Scientist: How does a minibinder grip a surface where greasy side chains sit among charges, beside an exposed strand edge? The target is a ribosomal protein L7Ae family protein from Petrotogaceae, and the binder has 76 residues.

Target: MNSLTYEDKILSFLGLAAKSNSIVFGKANIKHYLSCPQLKRKLIILARDIGKRVKLETIQNCKNYNVPFIEINKTKSEISKAIGKVNISVIGITNESIIHGILDVVRENGGGL

Starting binder: SPFDASYFSDEELIKMAFNFYKNNPDGALLNIHAGLSKKGRKKLKKVYKKLLKEMKEKGYPEKAIKRVEESLKDLD

Modelled complex:
């Protein structure tokens, strides 16, 4: 087995977020999440195979609310399996420690060269 | 701001963005610009311009190049 990719580590964090009730998904829920002033830190995760219309709408909303986002090289199927759901292409994270952990993994991915 | 820049310095965020796009030639997107100072945004703009030149010279897929071009526009 080759070394784990940074995406595999992110999937592990997504699984942790799901187990701790720290994920948001669904169009209406994501819209509310992005605009919620009580959440001081936000992060959106996008599946590689997200539909074009959903992707453009989500990215525009993230930009409007100044929310960071990452499109990872994992499919909806892979992400959905990691969180115990079906057909999920957009996830919001509500736990600050998990958001920091994910961003650390992204940072370290570059630092490992 | 929903992204607290105190987690990461400008230098860390710039390195993160540079390496993300360099290591993901399939055109994945990253947007962490909310965490950058004004000075950091100007520096990252220069870094993206250099990265685009290198990607074009090395023959990265058009999709990957366009993702960096989109991120550069977001800094304007």

Colleague: It must cover the greasy parts without stranding polar groups away from water. The structures and binding effects here all come from computation, not measurement.

Scientist: Each step mutates the best binder so far, the incumbent. Is F8Y predicted to sacrifice binding strength?

Colleague: No, predicted strength improves. This loop residue still rests against target L103 and R107, but now also reaches H100 and hydrogen-bonds to D104. The added hydroxyl probably suits this partly polar patch, although binder Y7 loses its bond to target R41. Y8 stays.

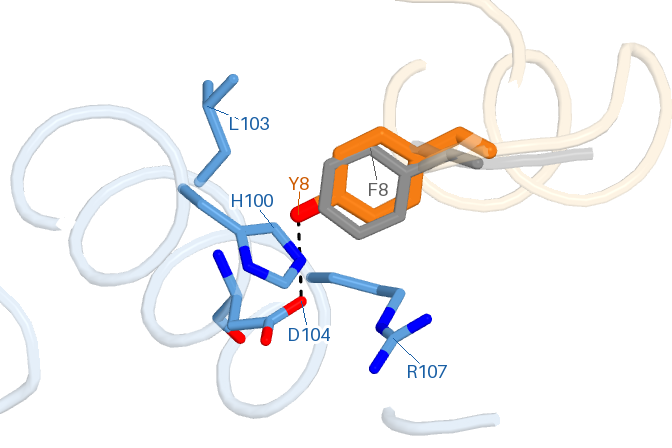
F8Y beside target H100, L103, D104 and R107, with the old side chain gray, the new one orange and the target blue. Throughout, dashed lines are the polar contacts of just the one model drawn; the text goes by what most predictions agree on, which may be fewer bonds.

Scientist: Does G27M bind less well than the incumbent in the model?

Colleague: Yes, far less well, with no reliable placement. The loop glycine only grazes target E71. Methionine may not fit there, or the loop may need glycine's flexibility.

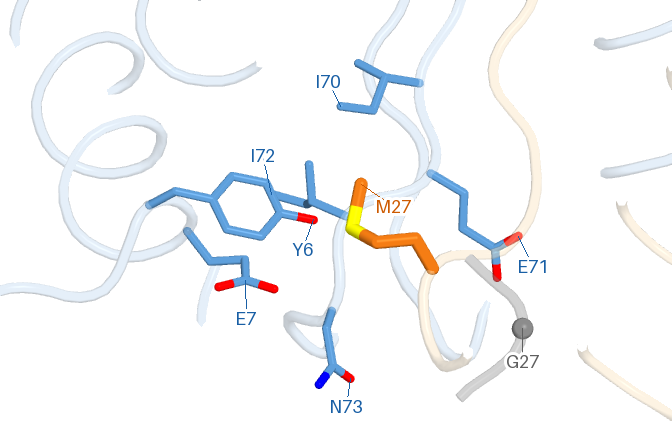
G27M overlaid on the earlier pose, near target E71, I72 and N73.

Scientist: Is it true that M16F with N19S is predicted to bind more poorly?

Colleague: Yes, much more poorly, and the pose becomes uncertain. In helix 2, M16 lies against target V106 and R107, while N19 hydrogen-bonds to the G110 backbone. A rigid ring might crowd, or serine might fall short.

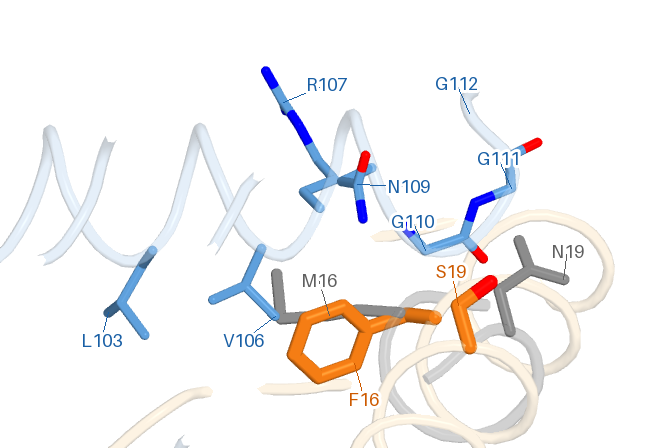
M16F and N19S overlaid on the earlier pose, near target V106, R107 and G110.

Scientist: What is the expected outcome of Y7R, K15Y and L30S together?

Colleague: Probably greatly diminished binding, with no dependable pose. The incumbent's Y7 meets target E96 and H100, K15 meets L113, and L30 meets I70. Losing aromatic and aliphatic cover could matter, but the effects are inseparable.

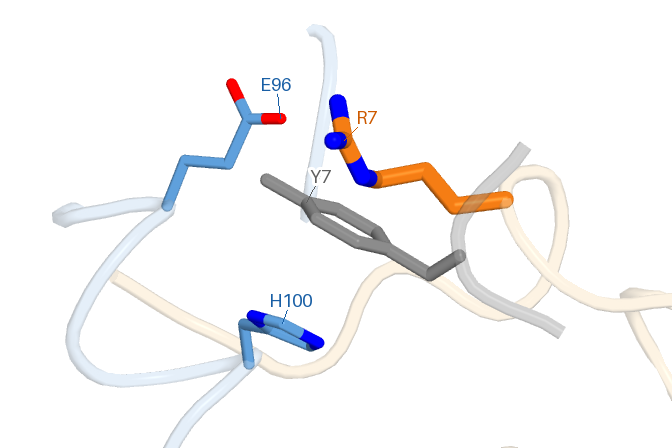
Y7R overlaid on the earlier pose, near target E96 and H100.

Scientist: Is F3A with L30Y favourable?

Colleague: No, it is predicted to be very unfavourable, and docking is again uncertain. F3 in helix 1 covers target P68 and L103, and the strand residue L30 touches I70. Alanine may leave a gap, while tyrosine may be too bulky.

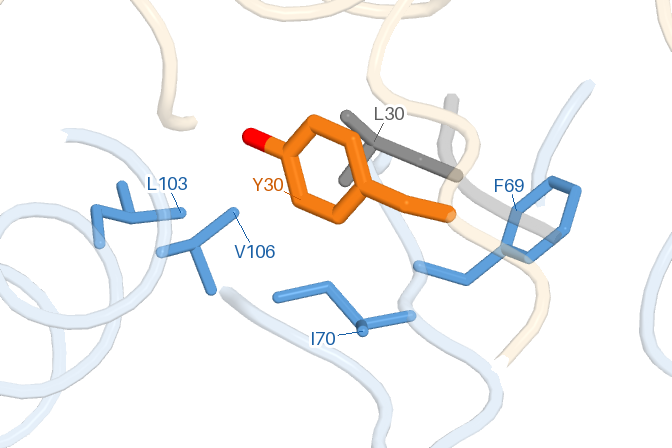
L30Y near target F69, I70, L103 and V106.

Scientist: True or false: with D26P, predicted binding falls below the incumbent's.

Colleague: True, it is weaker. The aspartate brushes target N73, whereas proline makes no lasting contact. So small a loss explains little, though proline may constrain the loop awkwardly.

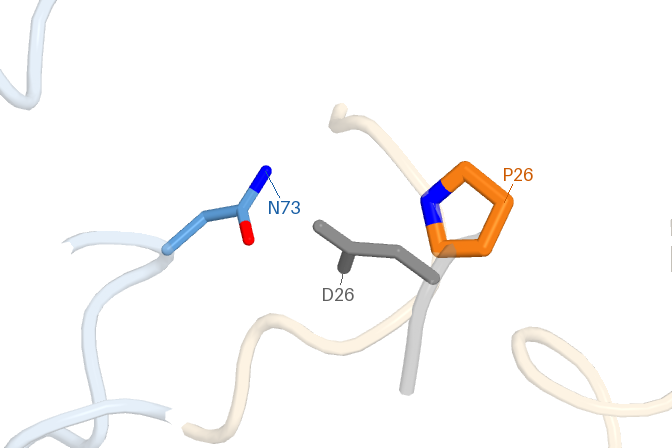
D26P near target N73.

Scientist: Does D4L sacrifice computed binding strength?

Colleague: No, it improves greatly. Helix 1 trades a salt bridge with target R41 for leucine against P68. Binder P2 loses its hold on target K42 and N66, while F3 gains R41, K42 and I99. Nonpolar contact here seems worth more than an exposed ion pair. L4 carries forward.

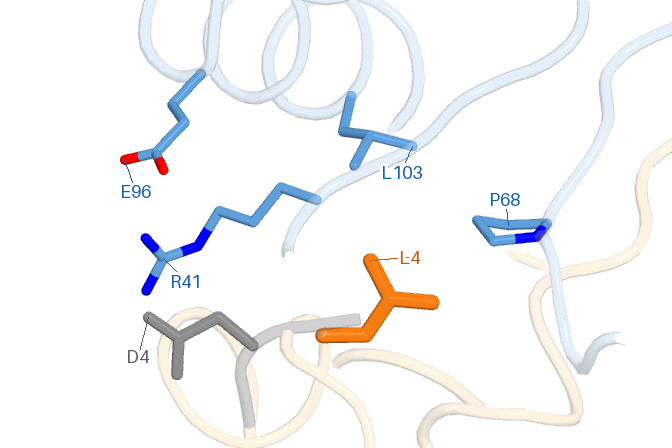
D4L near target R41, P68, E96 and L103.

Scientist: Is N23V with N24A modelled to bind less well?

Colleague: Yes, far less well. N23 hydrogen-bonds to the backbone of target N109, and N24 to target Y6. Neither replacement side chain can do that: valine merely skims N109, and alanine loses steady contact. Either loss could be responsible.

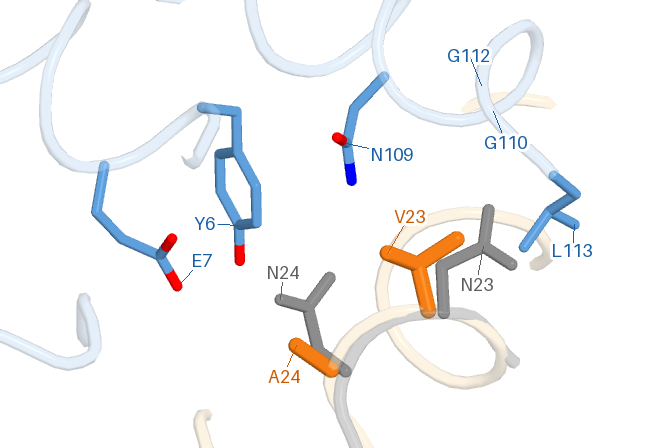
N23V and N24A near target Y6, E7, N109 and G110.

Scientist: Would I be right to expect poorer binding from S6E with A28S?

Colleague: No, predicted binding is stronger. Binder S6 hardly reaches target R41, but glutamate forms a salt bridge with it. Loop residue 28 goes from grazing target E71 to grazing I72 and N73 too. The bridge is a plausible cause, though not tested alone. Both mutations stay.

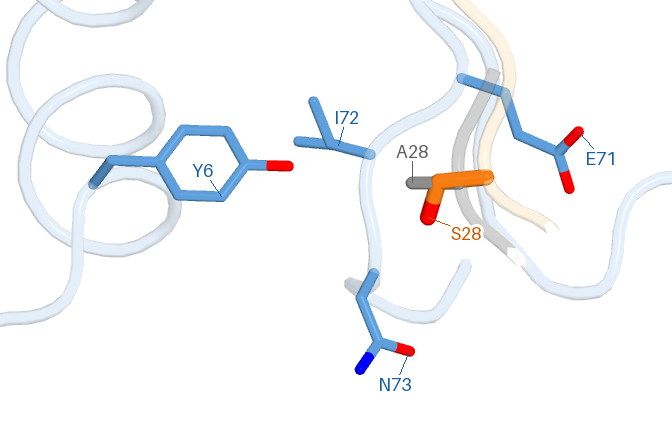
A28S near target E71, I72 and N73.

Scientist: What should I expect from N31D with R67F?

Colleague: Probably diminished binding. Residue 31 keeps its backbone bond to target F69. In helix 4, phenylalanine removes a like-charge encounter with target K55 but offers little contact. Binder F20 and N24 also lose their packing against target Y6, which may contribute.

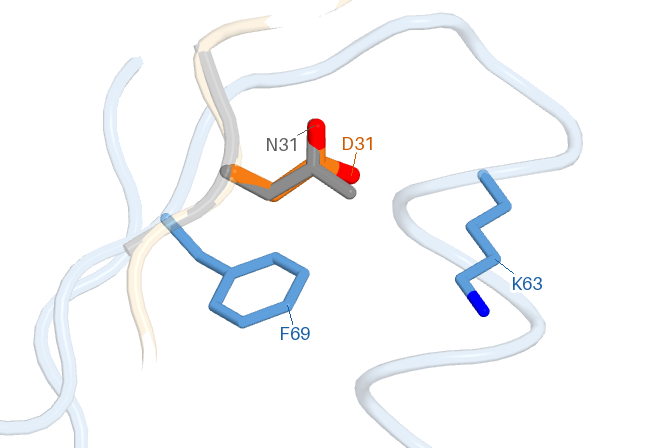
N31D near target K63 and F69.

Scientist: Is L29M a favourable mutation?

Colleague: It is predicted to be about neutral, so the incumbent stands. Both side chains lie against target F69, and the backbone pairing with E71 persists. Methionine seems an adequate substitute, despite binder F20 losing target Y6.

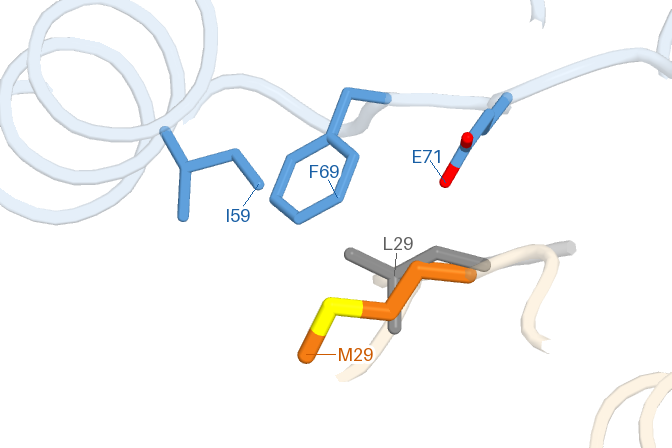
L29M near target I59, F69 and E71.

Scientist: True or false: D74A no longer matches the incumbent's predicted binding.

Colleague: True, by a wide margin. This helix 4 aspartate leans on target K63 and forms a salt bridge with it. Alanine scarcely reaches K63, so it probably removes an interaction without supplying a replacement.

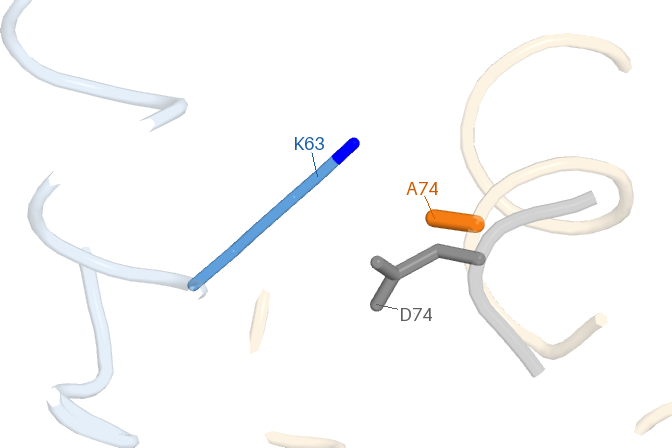
D74A beside target K63.

Scientist: Do L29A, R67K and D74L together sacrifice modelled strength?

Colleague: No, it improves, and all three stay. L74 gives up the salt bridge but nestles against target I59, K63 and F69. A29 keeps the strand pairing, while its side chain trades target F69 for E71. K67 gains a salt bridge with E71, though it remains near K55. Leucine may supply the cover that alanine at 74 lacks, but no mutation earns sole credit.

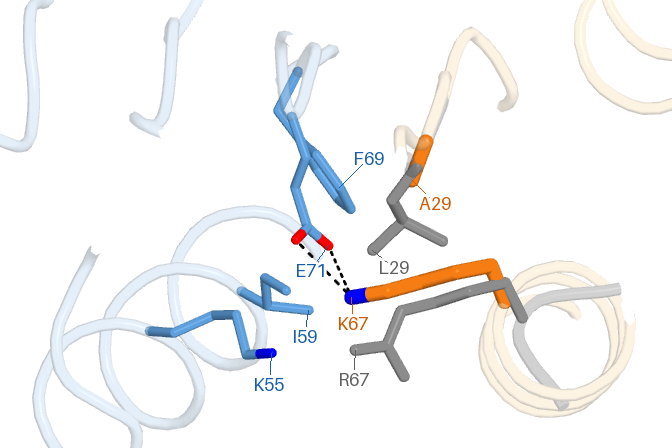
L29A and R67K near target K55, I59, F69 and E71.

Scientist: Is Y21Q predicted to bind less well than this incumbent?

Colleague: Yes, far less well. Neither residue holds a target contact, so direct interactions do not explain it. Binder D26 loses packing against target N73, suggesting that this helix 2 tyrosine may support the neighbouring loop.

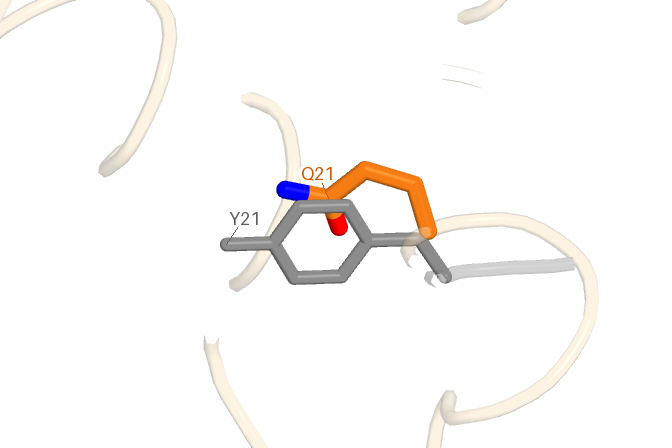
Y21Q, with no target residue close enough to draw.

Scientist: Is it true that Y8F, A29K and N31S together weaken computed binding?

Colleague: Yes, greatly. F8 loses the bonds to target D104 and the contact with H100, while K29 and S31 preserve the strand pairing. Binder M16 and F20 lose target L103 and V106, respectively. The missing hydroxyl is a suspect, given the first step, but the others may contribute.

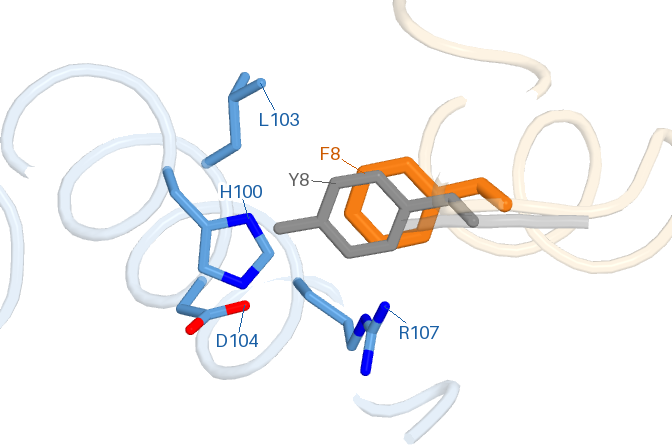
Y8F near target H100, L103, D104 and R107.

Scientist: What is the expected outcome of Y7H, F20L and the binder's R41F?

Colleague: Probably much weaker binding, and the pose shifts. H7 keeps target H100 but loses E96, L20 keeps V106 but loses Y6, and F41 in helix 3 forfeits a hydrogen bond to target N66. The smaller side chains at 7 and 20 may lack reach, though blame cannot be assigned.

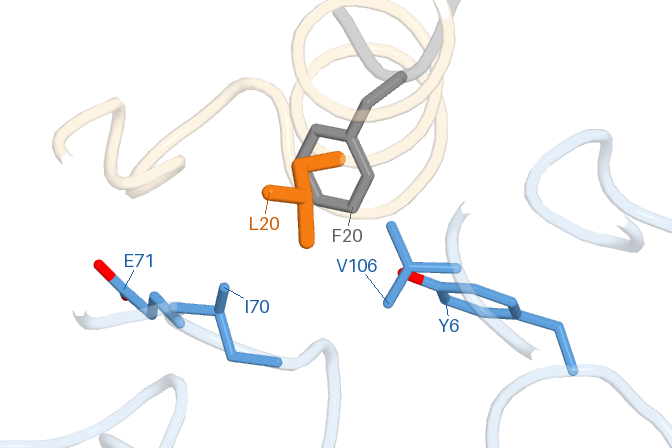
F20L near target Y6, I70, E71 and V106.

Scientist: Are L4E, K15I and N31I favourable together?

Colleague: No, they are predicted to be very unfavourable, leaving no trustworthy pose. Glutamate puts charge back where L4 covers target P68, and isoleucine replaces the asparagine against F69. K15 has no stable target contact to lose. The charge is a plausible but unproven cause.

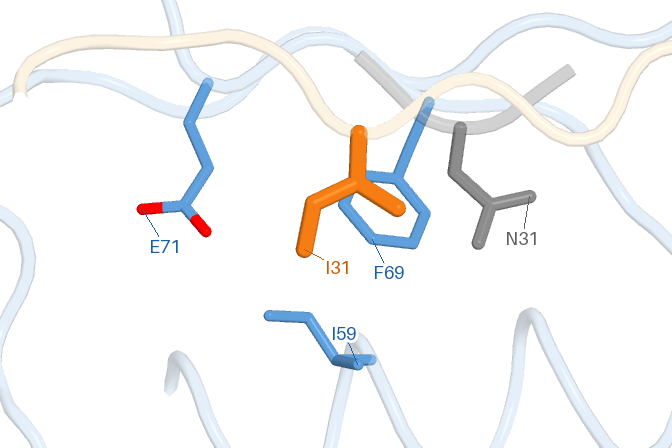
N31I overlaid on the earlier pose, near target I59, F69 and E71.

Scientist: True or false: A29D falls short of the incumbent in the predictions.

Colleague: True, far short. The backbone pairing survives and aspartate gains a salt bridge with target K55, but it also sits near the negative E71. Repulsion may outweigh the bridge, and binder M16 and F20 again lose target L103 and V106.

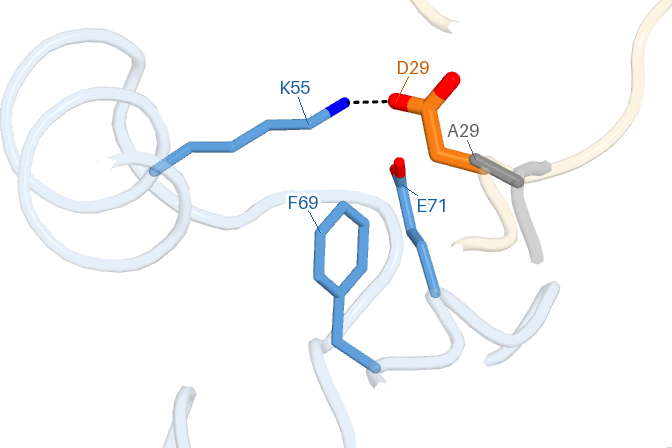
A29D near target K55, F69 and E71.

Scientist: Which design comes out best, then?

Colleague: The one carrying D4L, S6E, F8Y, A28S, L29A, R67K and D74L. Its modelled interface is confident, and its predicted binding is far better than the starting binder's.

Final binder: SPFLAEYYSDEELIKMAFNFYKNNPDGSALNIHAGLSKKGRKKLKKVYKKLLKEMKEKGYPEKAIKKVEESLKLLD

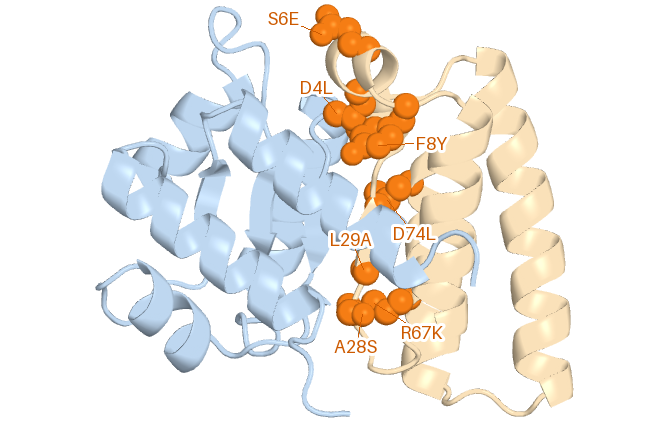
The final complex, with the target pale blue, the binder pale orange and the mutated side chains as orange spheres.

Scientist: What does this target want from a binder?

Colleague: The predictions favour a strand at binder positions 29 to 31, pairing with target F69 and E71, with an uncharged side chain at 29 and leucine at 30. Around it, they favour nonpolar cover: L4 on target P68, F3 on I99, M16 and F20 around L103 and V106, and L74 on I59 and F69.

The clearest polar preference is binder Y8, whose ring covers target L103 while it bonds to D104. Evidence from grouped mutations also supports binder E6 facing target R41, K67 facing E71, Y7 facing E96, and asparagines at 19, 23 and 24.

The predictions discourage acids at binder positions 4 and 29, proline at 26, methionine at 27, alanine at 74 and glutamine in place of Y21. A salt bridge is not automatically a gain, and a residue that hardly touches the target is not automatically free to change.